# Editing a minibinder against a DUF3047 protein

A tryptophan sits in a short helix of the target, a DUF3047 domain-containing protein from Thiotrichaceae. Its broad indole ring can both pack against other side chains and donate a hydrogen bond. Around it lies the site approached by a 93-residue helical minibinder. All structures and binding outcomes here came from computer prediction, not measurement.

Target sequence: MKSKLLLAASLLFTANVAFAEGERVNIGDFSKGSIAGWEVKEFAGKTNYEIKYQGNRNVLTAKSTNGAASALGVRKKIDLTKTPFLNWSWRVDTPLPPLKEATKAGDDYAARVYVIIDGGLFVWKTRALNYVWSSKPDSRGQKWNNPFLPRNARMLSVRDSRNGPGQWLTEKQDVAADFQKLYGFTPRSIDGVAIMTDADNSKGIAAASYGDIYFTAK

Starting binder: MTPRELLEALIEAVSPNNSSYLERLKNALESGDFSGFDSDDFEDFSPEEIIEFFLEAFSEIDKIVDEFETVQELFDAYEKYEKKWIKRKRAKR

Here is the predicted structure of the unmutated complex.
Amino acid sequence: MKSKLLLAASLLFTANVAFAEGERVNIGDFSKGSIAGWEVKEFAGKTNYEIKYQGNRNVLTAKSTNGAASALGVRKKIDLTKTPFLNWSWRVDTPLPPLKEATKAGDDYAARVYVIIDGGLFVWKTRALNYVWSSKPDSRGQKWNNPFLPRNARMLSVRDSRNGPGQWLTEKQDVAADFQKLYGFTPRSIDGVAIMTDADNSKGIAAASYGDIYFTAK
Amino acid sequence: MTPRELLEALIEAVSPNNSSYLERLKNALESGDFSGFDSDDFEDFSPEEIIEFFLEAFSEIDKIVDEFETVQELFDAYEKYEKKWIKRKRAKR
């Protein structure tokens, strides 16, 4: 009698462990050789986005030549109350010179990942949070408003010029907490993720590589 | 994009030529369900009141949009008008 009850309790414990593992949302499966569901948005010319095999995995490469600026993005609603942590890896292949990134003329990045809360019909309610690889030294953790949309797009430096080029680095960011830090509110969800490699304001050459992008609970 | 161009794109959103945005707006207007547009500030208002907001906002912003130099100024104008409109409507309760 008691041994069957203890076995039932053991099975319930195992089920709880399985629930903890199931909280990952994949967004960009570049390692699988695919950008299915991702769409290009051109701001100035065409950044070259291409899956390439490098070392031991497929990655997404981005090259901005001739001052091109294009984003590559996917629309997917993410519940930040369940999976608030955005995970990605990236490498700057061709860096930009140090720019005054809070100015219109200096608003270029060799690499960035951004998340979007879409305002829909109420387009002025759209908010973007940009995780940037800054061209400046010693800028990690600094935040600033985008010079073109200062109240609707905000920037957080997570890497800077001391971190590259040529180095793969892995990021994990609490998106809900970062919105609170940059915007003063904590969203329950976001509506999309994008990457961007751009050089249209500086008319330089920039290149970066991106690994898989996904959300986790922890 | 200039502020005038963005205002005209918002107005065209209700036209038959923008099937995706028009379909979303038509569905919201016909059902009275604006919940899919993620605005907590509008939860208290009827579908008719939300339509009134859009018509009034388009009319008021059109009067000043050529004074704007940036898209941010257009967004700021909409946000300011929205706050005034909500305050006015709640005061009538």

Each mutant was built on the best design so far, called the working design, and compared with it. Edited positions always belong to the binder.

## 1. F54->D

Set against the starting design, the F54->D mutant was predicted to bind far worse. F54, in helix 3, had packed against target L121, F122 and W124, and the mutant could not be placed reliably. A short, charged side chain probably left those greasy residues uncovered while being costly to bury itself. The edit was dropped.

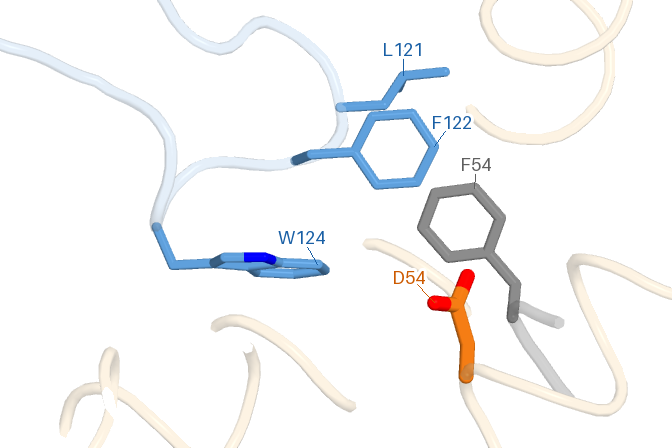
F54->D beside target L121, F122 and W124, with the old side chain gray, the new one orange and target residues blue. Only one of the repeated predictions is pictured each time, with dashes for its possible hydrogen bonds; the text goes by what most predictions agree on, which may be fewer bonds.

## 2. K92->E

Once K92->E was made, the predicted interaction was strengthened. Neither residue at this helix 4 position held a steady target contact. Elsewhere, binder F34 gained packing on target L121 and binder E79 formed a salt bridge with target R127, while binder F75 lost target L149. The benefit was presumably indirect, perhaps through overall charge. This became the working design.

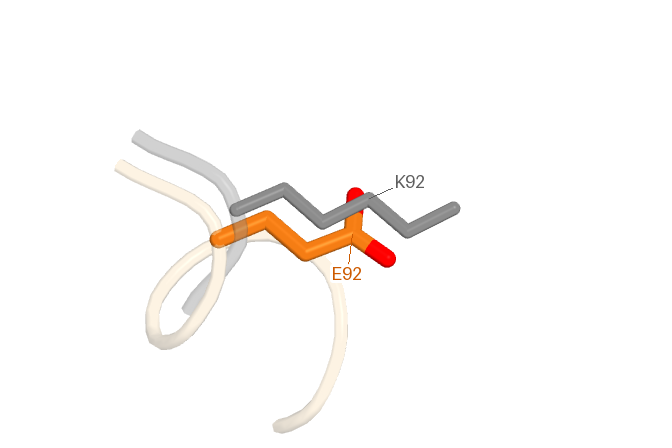
K92->E, with no target residue close enough to draw.

## 3. F34->Y, F42->H, F75->Q

Under F34->Y, F42->H and F75->Q, predicted binding was much worse. Loop residues F34 and F42 had covered target L121 and F122 respectively, and F75 had lain against target V123, W124 and N152. No trustworthy binding arrangement emerged. All three replacements added polarity to a largely hydrophobic contact, a plausible cause, but none could be blamed individually. They were discarded.

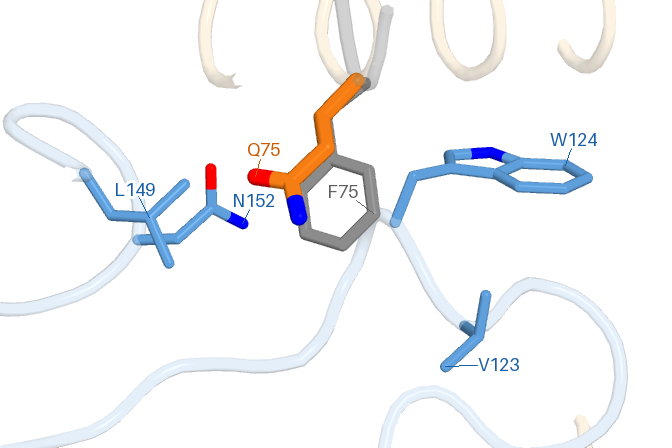
F75->Q laid onto the earlier design's pose, near target V123, W124, L149 and N152.

## 4. F75->Y, Y78->F, E92->K

Predicted binding under F75->Y, Y78->F and E92->K was essentially preserved. Y75 kept the old contacts and added target L149, F78 still packed on target W124, and K92 made no steady contact. The binder shifted, trading some contacts for others. Both helix 4 aromatics kept their rings, which may explain the tolerance, although opposing effects could have cancelled. The working design stayed.

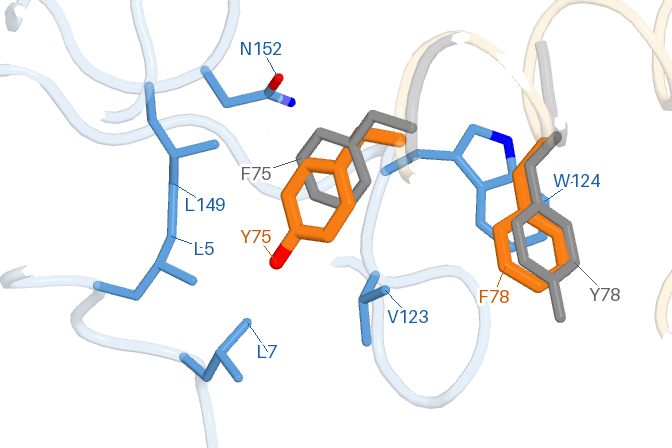
F75->Y and Y78->F near target V123, W124, L149 and N152.

## 5. V14->I, N17->Q, E82->V

In the V14->I, N17->Q, E82->V mutant, predicted recognition was poorer than in the working design. E82, in helix 4, had hydrogen-bonded to target W124 and formed a salt bridge with target K125. In the shifted complex, valine packed on target F122 and W124 but could make neither polar bond, the likeliest source of the loss. I14 and Q17 only grazed the target. The edits were dropped.

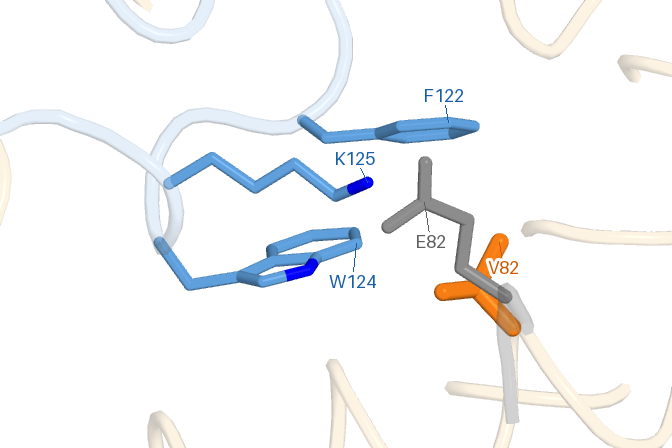
E82->V beside target F122, W124 and K125.

## 6. F34->H, D41->K, F54->H

Against the working design, the F34->H, D41->K, F54->H mutant showed inferior predicted binding. The binder moved, H34 lost target L121, and H54 kept target W124 but also lost L121. Position 41 had no steady contact before or after. Histidine is smaller and more polar than phenylalanine, so it probably covered the leucine poorly. None of these edits was kept.

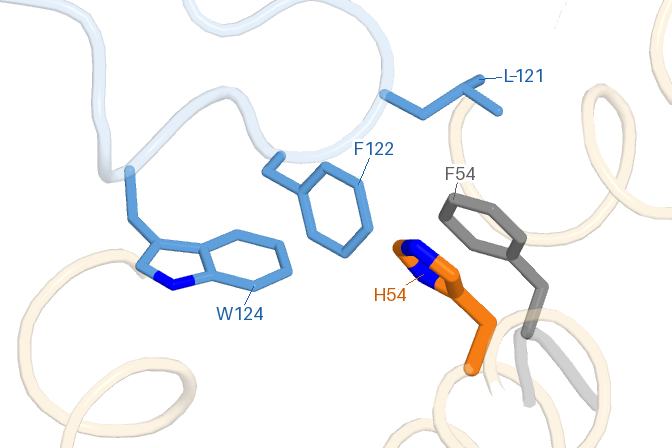
F54->H beside target L121, F122 and W124.

## 7. S19->D

Once S19->D was made, the predicted interaction remained much as before. This loop position made no steady target contact as serine or aspartate, so the added charge apparently had little to act on, even though the binder shifted. The working design was retained.

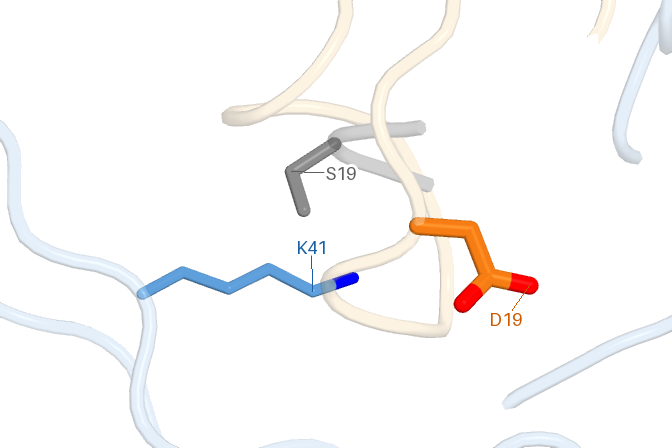
S19->D with target K41.

## 8. I11->T, E12->T, P16->E, F37->Y

Under I11->T, E12->T, P16->E and F37->Y, predicted binding was largely unaffected. The first three positions stayed out of steady contact. Loop residue 37 moved from target L121 to target K125 as the binder repositioned, while binder I50 and F75 picked up target F122 and L149 respectively. These gains may have offset the lost leucine contact. Nothing was carried forward.

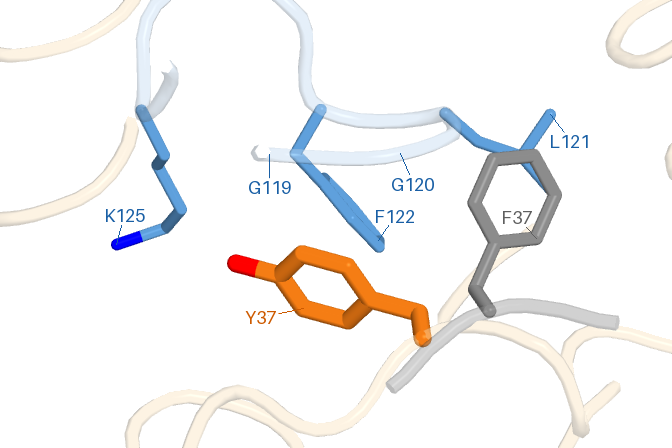
F37->Y near target L121, F122 and K125.

## 9. S15->A

Predicted binding under S15->A was preserved. Neither side chain at this loop position steadily engaged the target, so the hydroxyl seemed dispensable. Binder F75 regained target L149 without evident benefit, and the working design stood.

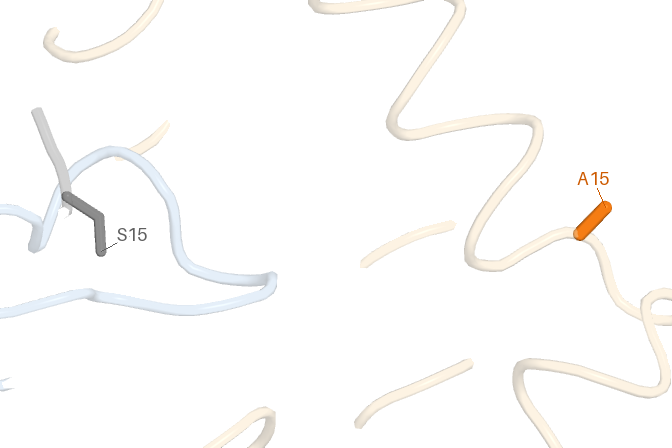
S15->A, with no target residue within drawing range.

## 10. F34->Y, F42->Y, F53->M, E82->N

In the F34->Y, F42->Y, F53->M, E82->N mutant, predicted recognition was far poorer. The original phenylalanines had together covered target L121, F122 and W124, and E82 had paired with target K125. The model could not settle on a complex. Added hydroxyls, a missing helix 3 ring and a lost charge could each have contributed. The mutant was discarded.

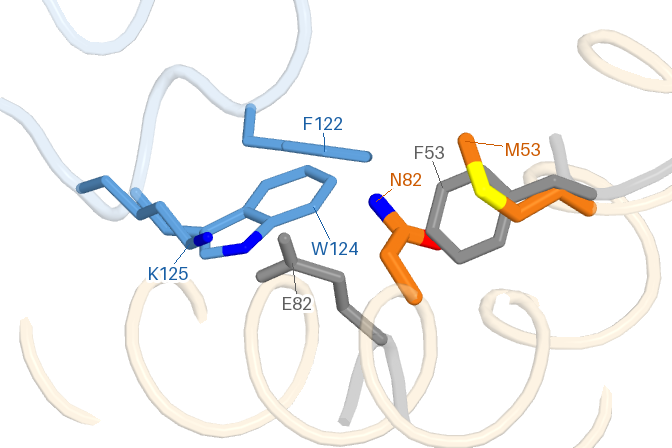
E82->N and F53->M laid onto the earlier design's pose, near target F122, W124 and K125.

## 11. N18->H, F42->L, E82->R

Compared with the working design, the N18->H, F42->L, E82->R mutant had greatly inferior predicted binding. N18 had made no steady contact, but the other edits removed a ring from target F122 and replaced the acidic partner of target K125 with a positive charge. Repulsion and reduced packing were plausible causes, though there was no dependable complex to inspect. The edits were dropped.

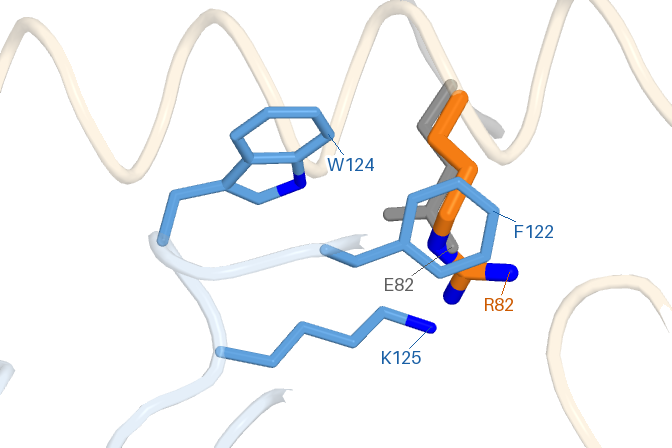
E82->R laid onto the earlier design's pose, near target F122, W124 and K125.

## 12. Q72->W

Once Q72->W was made, the predicted interaction was severely undermined. Q72, in helix 4, had packed along target L149, P150 and R151 and hydrogen-bonded to the R151 backbone and to N152. Tryptophan kept only the packing on P150 and R151, and the binder shifted. This target loop apparently needed the slender amide's hydrogen bonds more than extra bulk. Q72 stayed.

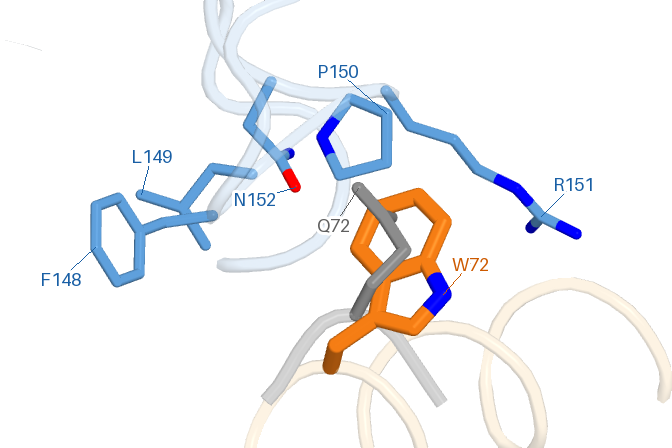
Q72->W beside target L149, P150, R151 and N152.

## 13. R24->F, S39->N, Y78->F

Under R24->F, S39->N and Y78->F, predicted binding was better. Loop residue N39 packed on target F122 and K125, where serine had no steady contact. F78 stayed on target W124, and F24, in helix 2, had no steady partner. As the binder shifted, its L10, V14 and F75 gained hydrophobic contacts while its Y21, F34 and F53 lost some. The longer reach of N39 may have helped, but no edit was isolated. All three entered the working design.

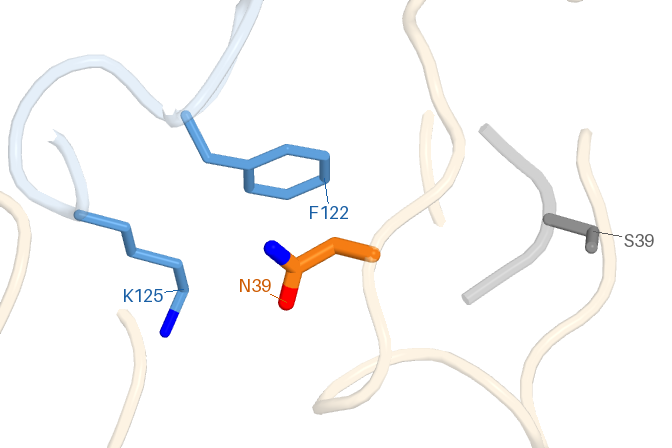
S39->N beside target F122 and K125.

## 14. G36->L, F37->I, E79->D, Y81->F

Predicted binding under G36->L, F37->I, E79->D and Y81->F was improved. G36 had only brushed target L121 and F122, whereas L36 packed on L121 and formed a backbone-to-backbone hydrogen bond with it. I37 retained only a light touch, so position 36 appeared to take over covering the leucine, a possible source of the shared gain. In helix 4, D79 packed on target W124 as E79 had, and F81 made no steady contact. This became the working design.

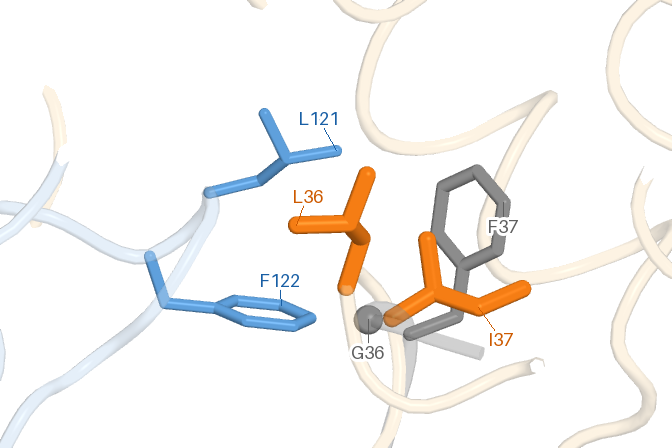
G36->L and F37->I beside target L121 and F122.

## 15. L36->D, I50->L, F78->M, D79->E

In the L36->D, I50->L, F78->M, D79->E mutant, predicted recognition was far poorer than in the working design. D36 left target L121 and formed a salt bridge with target K77. L50 lost a faint contact with target F122, while M78 and E79 still packed on target W124. The shifted binder also lost its N39 packing on target F122 and its D41 salt bridge to target K125. The new charge pair probably could not repay these losses, and the edits were dropped.

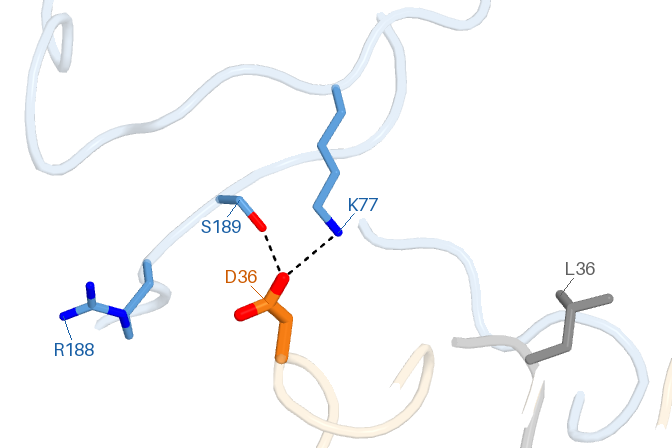
L36->D with target K77, R188 and S189.

## The final design

The best design was mutant 14, predicted to bind far better than the start. It carried R24->F, G36->L, F37->I, S39->N, Y78->F, E79->D, Y81->F and K92->E.

Final binder: MTPRELLEALIEAVSPNNSSYLEFLKNALESGDFSLIDNDDFEDFSPEEIIEFFLEAFSEIDKIVDEFETVQELFDAFDKFEKKWIKRKRAER

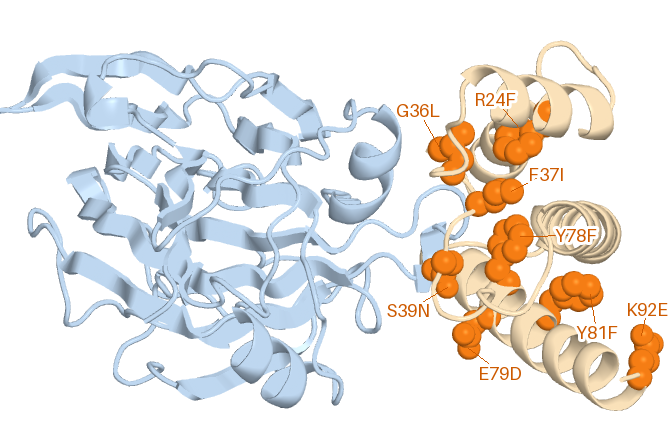
The final complex, with the target pale blue, the binder pale orange and side chains that differ from the start as orange spheres.

## What this target wants

The predictions favored hydrophobic cover over target L121 through W124. In the final complex, binder F54 spanned L121, F122 and W124, with F24 and L36 on L121, N39 and F42 on F122, and L10 on V123. Binder F53, F75 and F78 surrounded W124, and tyrosine also appeared acceptable at 75 and 78.

At the edges, the predictions favored matched polar groups. Binder Q72 hydrogen-bonded to the target's R151 backbone and N152, binder D76 paired with target R151, and binder D41 and E82 paired with target K125, with E82 also hydrogen-bonding to target W124.

The clearest edits to avoid, each tested alone, were aspartate at binder position 54 and tryptophan at 72. Every mutant that replaced binder F42 or E82 was also predicted to bind worse, as was the one with aspartate at 36, though always alongside other edits.